# Replacements in a minibinder against a DUF6950 family protein

The target was a DUF6950 family protein from Paracoccaceae.

Target sequence: MTRHPEWRARLTAFIAEHSRTAYRPGRHDCILFAGGARLAVRGEDLTGPYIGRYRTIAGGLKLLRTLGHADHVSAITGGLEQIPVAYAQVGDLVELEGEDGLAAMGVVGGEHIYALTPRGAGLVLLTSARRAWRQ

Starting binder sequence: SKEEILEIYEEIMEILEEELDIYEEAQKKLREKGKSNKEIDKGFDFLHDLYMKANKEYLKLLNS

A model of the two together, with the target as the first chain:
């Protein structure tokens, strides 16, 4: 099995740490939020290549391409089983509609999804998920 | 030219990021004391909105 034994506490702490952190490319953004959630839940750190390596949205997209990923969703969900959104459970990753053709990502936190807003982590409805991946 | 406009946006975003760092540090120090300051928070929000708008416009121009 692939979840960290203490994944619930680790995910809770991760969300609390970032609940009031403003969105800033390369410091706290969708790839680092979803990657941080994966680290908390599964113990797999996919964020190392990204943290502090770009300062703009365009720079982040360029880095993703250089590392061989089509987008941030594929970069963070690699190796995970895609599941029906109706079956998503606490700790699972989801894709949400984003802005300007860029998908947003979130993590299921119960009856809602934690997703980034410009001012920090926010709550969105489970029905907002377009795709889901079992962690 | 397109390249010159892109460079101007890059300079603007760099300046805004430096300003955001200053405001964020001030907010962090106040939070450590259990405090906040409305004028600092408003200044951060204004600069952050400009920074994000510049990021989006830069991306649009880059892809045009």
């Amino acid at each position: 099995m692939t979840r960290h034994p203490e994944w619930r506490a680790r995910l809770t702490a991760f969300i609390a740490e970032h609940s009031r952190t403003a969105y800033r490319p390369g410091r706290h953004d969708c790839i680092l939020f979803a990657g941080g959630a994966r680290l908390a839940v599964r113990g797999e750190d996919l964020t190392g290549p990204y943290i502090g390596r770009y300062r703009t949205i365009a720079g982040g997209l360029k880095l993703l391409r250089t590392l061989g990923h089509a987008d941030h969703v594929s970069a963070i969900t690699g190796g995970l089983e895609q599941i029906p959104v109706a079956y998503a459970q606490v700790g699972d990753l989801v894709e949400l509609e984003g802005e300007d053709g860029l998908a947003a990502m979130g993590v299921v936190g119960g009856e809602h999804i934690y997703a980034l807003t410009p001012r920090g982590a926010g709550l969105v409805l489970l029905t907002s998920a377009r795709r889901a991946w079992r962690q | 030219s397109k390249e010159e406009i892109l460079e101007i946006y890059e300079e603007i975003m760099e300046i805004l990021e430096e300003e955001l760092d200053i405001y964020e540090e001030a907010q962090k120090k106040l939070r450590e004391k259990g405090k906040s300051n409305k004028e600092i928070d408003k200044g951060f929000d204004f600069l952050h909105d400009l920074y994000m708008k510049a990021n989006k416009e830069y991306l649009k121009l880059l892809n045009s």

All structures and binding outcomes below were computed, and none was measured.

## 1. D21A+K56A

The predicted verdict on D21A+K56A was greatly reduced binding relative to the starting design, which remained the template. Binder Asp21, in helix 1, had formed salt bridges with target Arg24 and Arg27, and binder Lys56, in helix 2, had paired with target Glu99. Alanine could supply neither charge, and the variant could not be placed reliably on the target. Lost charge pairing was a likely cause, though the cost of each replacement could not be separated.

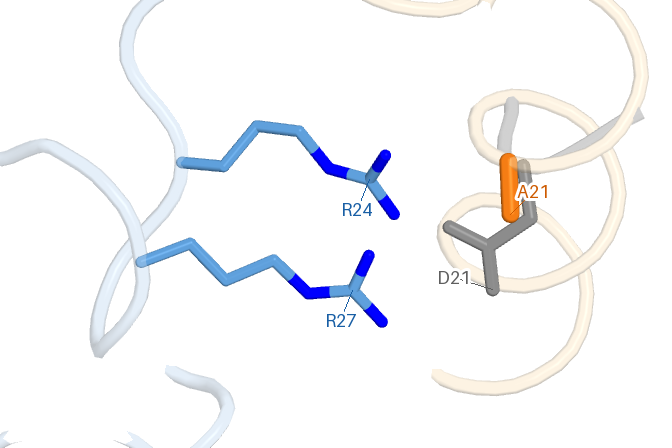
D21A laid onto the template's pose, with the old side chain gray, the new one orange, and target Arg24 and Arg27 blue. Dashes in these pictures mark polar contacts in a single prediction; the description keeps to bonds found in a majority of the models.

## 2. D21W+E24L

For the D21W+E24L variant, the computed strength of binding shrank sharply, and the template was kept. In binder helix 1, Asp21 had paired with target Arg24 and Arg27, and Glu24 with Arg24. With tryptophan and leucine there, no dependable binding arrangement emerged. Hydrophobic bulk was apparently a poor substitute for negative charge beside these arginines.

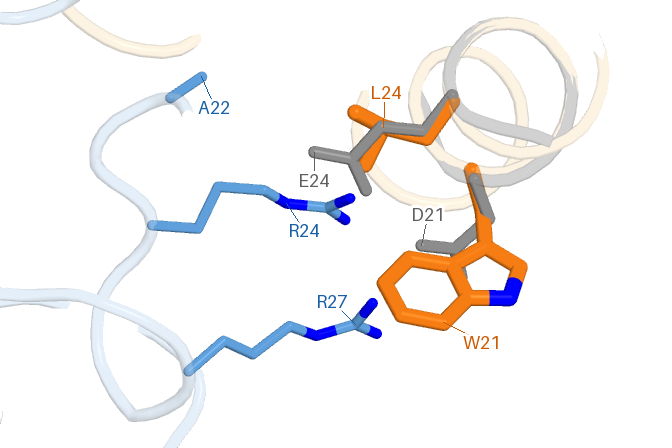
D21W+E24L laid onto the template's pose, with target Ala22, Arg24 and Arg27.

## 3. D41E+F44W

The modeled effect of D41E+F44W on binding was positive, and this variant became the template. In binder helix 2, Asp41 had made no lasting contact, whereas the longer Glu41 reached target Arg119 through a salt bridge and a backbone hydrogen bond. Binder Phe44 had rested only against target Ala22, while the broader ring of Trp44 also covered Pro118 and Arg119.

In helix 1, binder Leu20 came to lie against target Arg24, and binder Glu17 lost its links to Arg24 and Arg27. A fuller hold on the target's Arg119 loop plausibly explained the gain, but this variant alone could not credit either replacement.

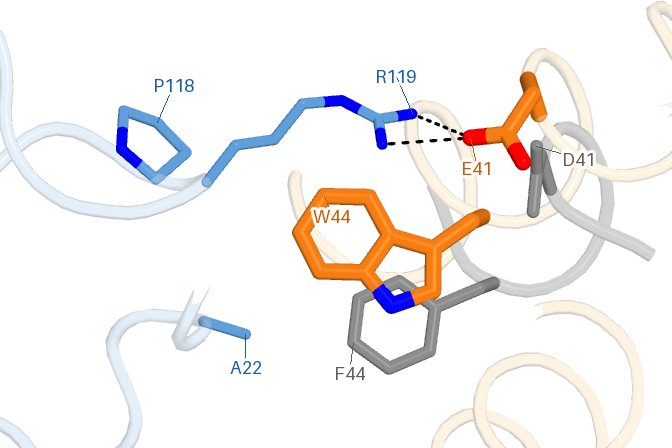
D41E+F44W with target Ala22, Pro118 and Arg119.

## 4. M52F

Against the target, the M52F variant was predicted to perform far worse than the template and was dropped. Binder Met52, in helix 2, had leaned on target Tyr23. Phe52 kept that contact and added Pro118, and binder Glu17 regained its salt bridges with target Arg24 and Arg27. However, binder Glu41 let go of target Arg119, and binder Asn55 of target Thr56. The rigid ring may have seated the helix less well than flexible methionine did.

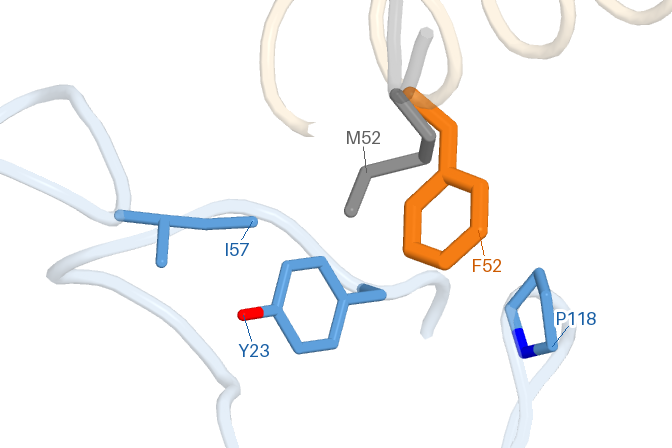
M52F with target Tyr23, Ile57 and Pro118.

## 5. N55M

From what the model said, N55M likely diminished binding severely, so the template stood. Binder Asn55, in helix 2, had nestled against target Thr56 and Ile57 and hydrogen-bonded to the Ile57 backbone. The methionine variant gave no trustworthy complex. This suggested that a short polar amide suited the target's backbone here better than a longer, nonpolar side chain.

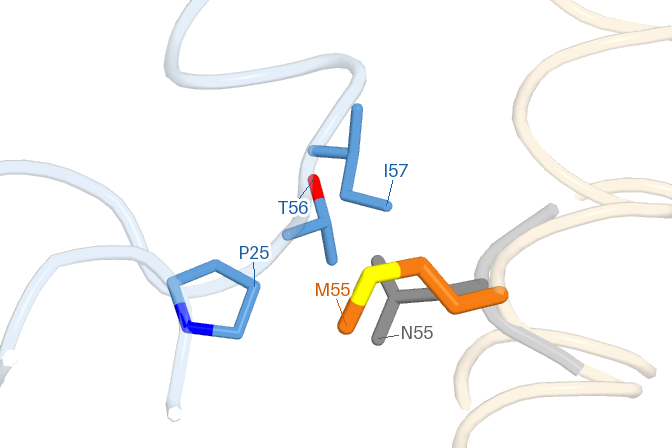
N55M laid onto the template's pose, with target Pro25, Thr56 and Ile57.

## 6. L20F+N55Q

The modeling suggested that L20F+N55Q, versus the template, greatly loosened binding, and neither replacement was kept. Binder Leu20 had lain against target Arg24, and binder Asn55 against Thr56 and Ile57. The variant's placement was too uncertain to assign new contacts. Glutamine retained the amide but carried it one carbon farther out, possibly spoiling the hydrogen bond to the Ile57 backbone. The bulkier Phe20 could also have been responsible.

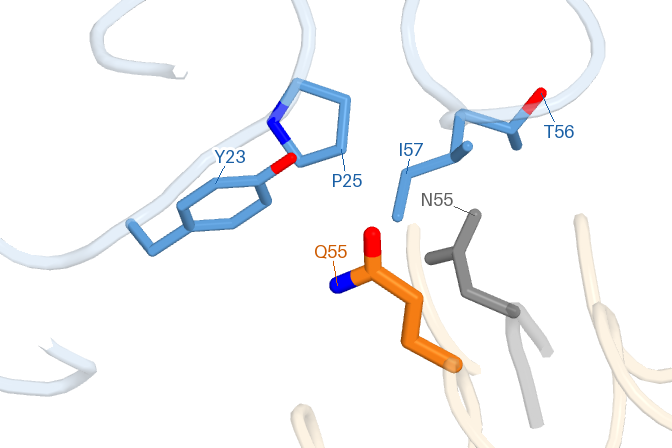
N55Q with target Tyr23, Pro25, Thr56 and Ile57.

## 7. L20M+W44F

The computed verdict on L20M+W44F was reduced binding, leaving the template unchanged. Binder Met20 touched target Arg24, as leucine had. Binder Phe44 kept target Ala22 but gave up Pro118 and Arg119. Binder Glu41 also lost Arg119, although binder Asp45 gained contacts with it. The smaller ring seemed the likelier cause, but a cost from Met20 could not be excluded.

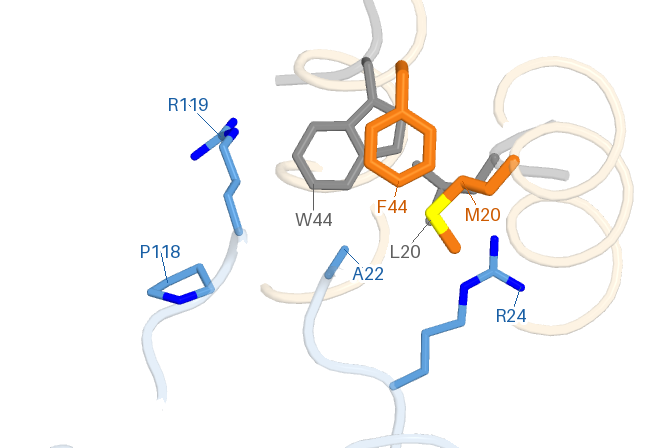
L20M+W44F with target Ala22, Arg24, Pro118 and Arg119.

## 8. L20M+L59V

For the L20M+L59V variant, the predicted strength of binding fell steeply, and the template was retained. Binder Leu59, late in helix 2, had sat against Ala58 and Leu61 in a target helix, while binder Leu20 had met target Arg24. The model found no convincing placement for the variant. Valine, shorter and less favorable in helices than leucine, may have fallen short of the hydrophobic patch, though it was not tested alone.

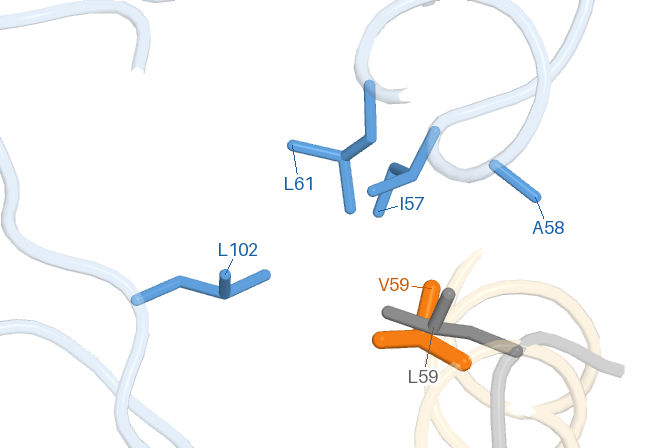
L59V with target Ile57, Ala58, Leu61 and Leu102.

## 9. D21Y+R31E

The expected effect of D21Y+R31E on binding was strongly negative, and the variant was set aside. Binder Arg31, in helix 1, had been close to the like-charged target Arg20, so glutamate could in principle have relieved a repulsion. Tyrosine at binder position 21, however, removed the carboxylate that paired with target Arg24 and Arg27. No reliable complex was obtained. As in variants 1 and 2, a large loss accompanied the removal of Asp21, always alongside another replacement.

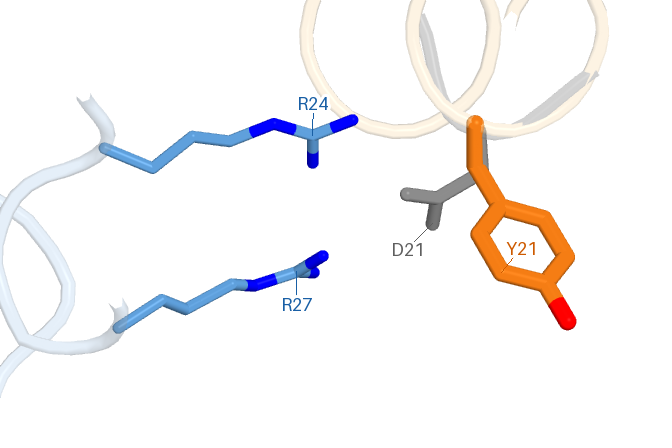
D21Y laid onto the template's pose, with target Arg24 and Arg27.

## 10. W44Y

Against the target, the W44Y variant performed worse than the template in the model and was not adopted. Like phenylalanine, binder Tyr44 reached target Ala22 but not Pro118 or Arg119, and binder Glu41 again parted from Arg119. This single replacement showed that tryptophan itself contributed, probably because its fused rings spanned the gap between the target's Ala22 and Arg119 loops.

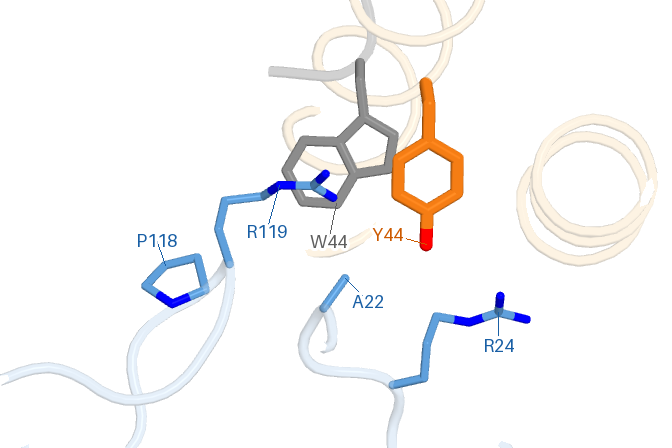
W44Y with target Ala22, Arg24, Pro118 and Arg119.

## 11. E24D+L59M

According to the model, E24D+L59M likely diminished binding by a wide margin, so the template stayed. Binder Asp24 preserved the salt bridge with target Arg24, and binder Met59 kept target Ala58 and Leu61 while adding Ile57. Elsewhere, binder Glu41 lost target Arg119 as binder Glu17 regained Arg24 and Arg27. These contacts did not readily explain so large a loss.

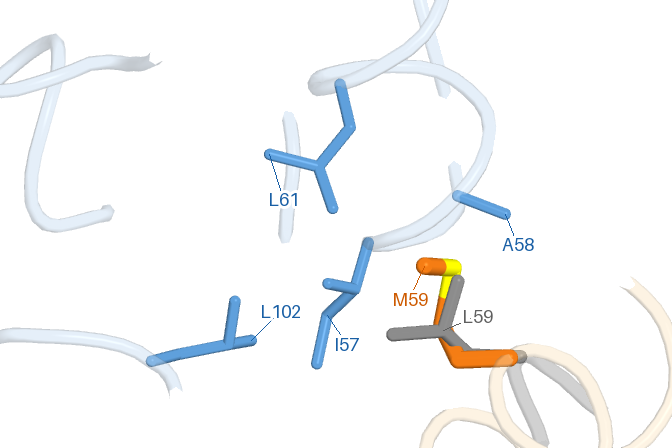
L59M with target Ile57, Ala58, Leu61 and Leu102.

## 12. W44I

The modeled complex suggested that W44I loosened binding greatly versus the template, and tryptophan was retained. Where binder Trp44 had covered target Ala22, Pro118 and Arg119, isoleucine made no persistent contact, and binder Glu41 also released Arg119. New contacts from binder Glu17 to target Arg24, Arg27 and Arg55 did not compensate. The order of tryptophan, then tyrosine, then isoleucine fitted a preference for a broad aromatic surface.

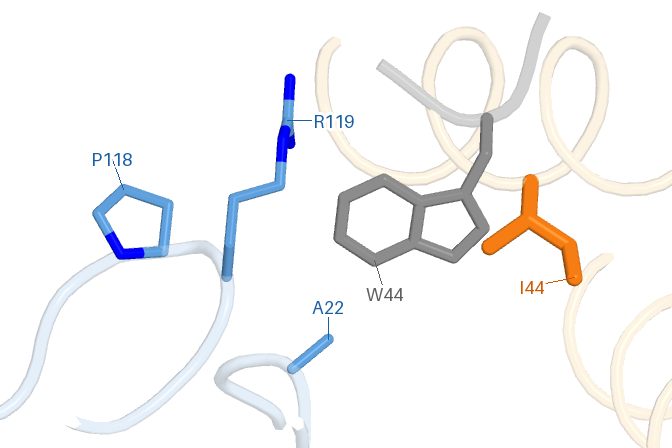
W44I with target Ala22, Pro118 and Arg119.

## 13. I15K+F46E

The predicted verdict on I15K+F46E was improved binding, and both replacements joined D41E+F44W in the template. Neither binder position 15, in helix 1, nor position 46, in helix 2, engaged the target consistently before or after, so the contacts offered no explanation. Trading hydrophobic side chains for charged ones away from the interface may have suited the binder's own surface, but the share of each was unknown.

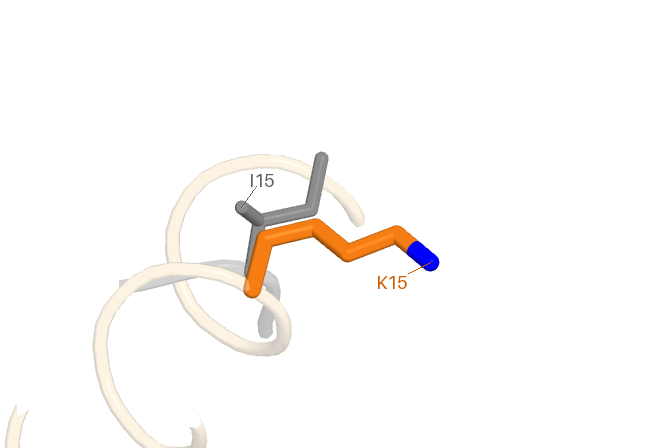
I15K, with no target residue near enough to be drawn.

## 14. N55M

For the N55M variant of the updated template, the modeled strength of binding shrank drastically, and asparagine was kept. Binder Met55 lay against target Tyr23, Ile57 and Pro118, without asparagine's contact with Thr56 or its hydrogen bond to the Ile57 backbone. The binder also shifted: its Glu10 met target Thr56 in place of its Met13, and its Glu17 moved from target Arg55 to Arg24. Together with variant 5, this implied that nonpolar contact could not stand in for the small amide.

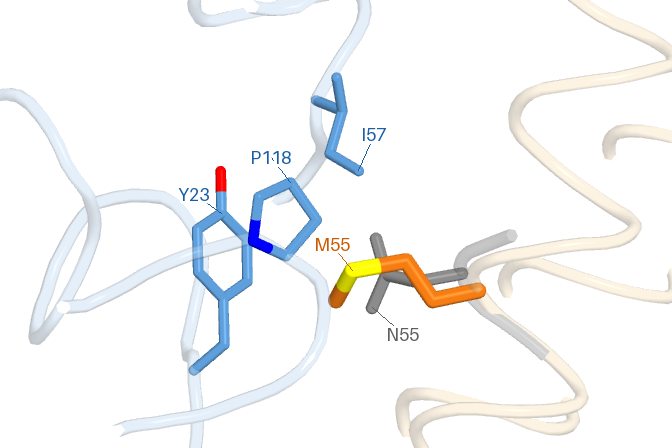
N55M, with the old binder laid onto the new pose beside target Tyr23, Ile57 and Pro118.

## 15. M52F

The computed effect of M52F on the updated template was strongly negative, so methionine stayed. Binder Phe52 again added target Pro118 to its contact with Tyr23, but binder Trp44 lost Pro118 and binder Glu41 lost Arg119. Gains elsewhere, including a salt bridge from binder Asp49 to target Arg119, did not make up the difference. On both templates, the ring appeared to gain local contact at the expense of the fit along helix 2.

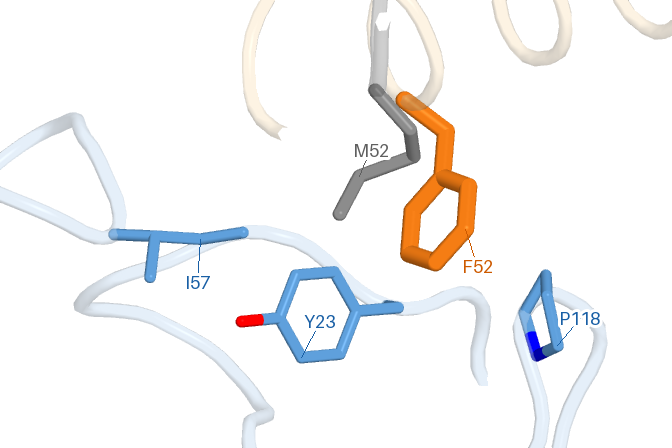
M52F with target Tyr23, Ile57 and Pro118.

## 16. E17Q

Against the target, the E17Q variant was predicted to perform better than the template and was carried forward. Binder Glu17, in helix 1, had formed a salt bridge with target Arg55. Neutral Gln17 instead lay along Arg55 and hydrogen-bonded to its backbone and to target Arg24. Unlike a carboxylate, the amide could donate hydrogen bonds as well as accept them, which probably suited this site.

The binder also shifted, bringing its Glu10, Met13 and Glu14 against target Ala58, Ile57 and Thr56, respectively. Binder Arg31 moved away from the like-charged target Arg20. Binder Glu41 lost target Arg119 despite the improvement, so that link was apparently dispensable in this arrangement.

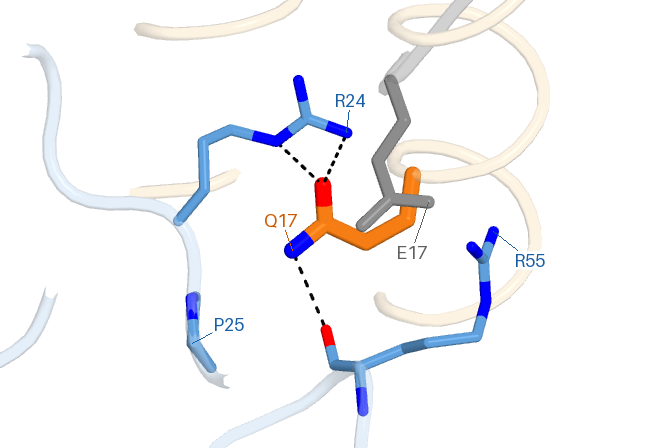
E17Q with target Arg24, Pro25 and Arg55.

## The final design

The best design overall was variant 16, carrying I15K+E17Q+D41E+F44W+F46E. It was predicted to bind far better than the starting design, and its interface was modeled with confidence.

Final binder sequence: SKEEILEIYEEIMEKLQEELDIYEEAQKKLREKGKSNKEIEKGWDELHDLYMKANKEYLKLLNS

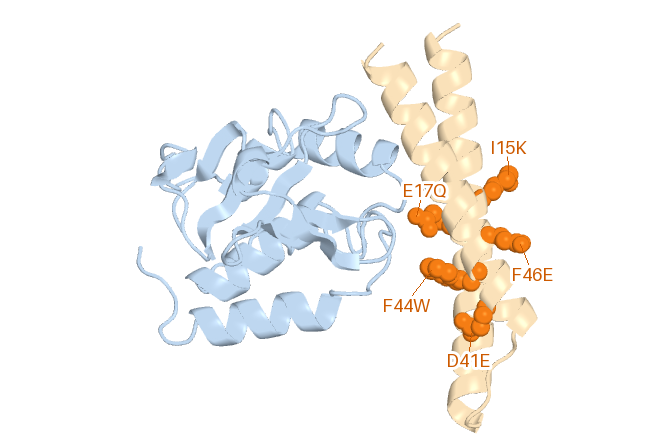
The whole final complex, with the target pale blue, the binder pale orange and the side chains that differ from the start as orange spheres.

## What the predictions favored for this target

In binder helix 1, the predictions favored acidic Asp21 and Glu24 facing target Arg24 and Arg27, although the evidence came from paired replacements. Leu20 lay alongside them. Negative charge was not preferred everywhere near the arginines: at position 17, glutamine bonded to the target's Arg55 backbone did better than glutamate.

In binder helix 2, they favored a large aromatic Trp44 between target Ala22 and Arg119, a flexible Met52 against Tyr23 and Pro118, and a small polar Asn55 beside Tyr23 and Ile57. Binder Leu59 ended up against target Ile57 and Leu102, and both paired variants that replaced it fared far worse. Binder Asp45, His48, Asp49 and Tyr51 also carried the final interface but were never varied, while Lys56 kept its salt bridge with target Glu99. Away from the interface, charged Lys15 and Glu46 were favored as a pair.

The predictions argued against uncharged residues at binder position 21, smaller side chains at 44, phenylalanine at 52 and longer side chains at 55. Extra hydrophobic contact at one position was no sign of better predicted binding when the fit around it suffered.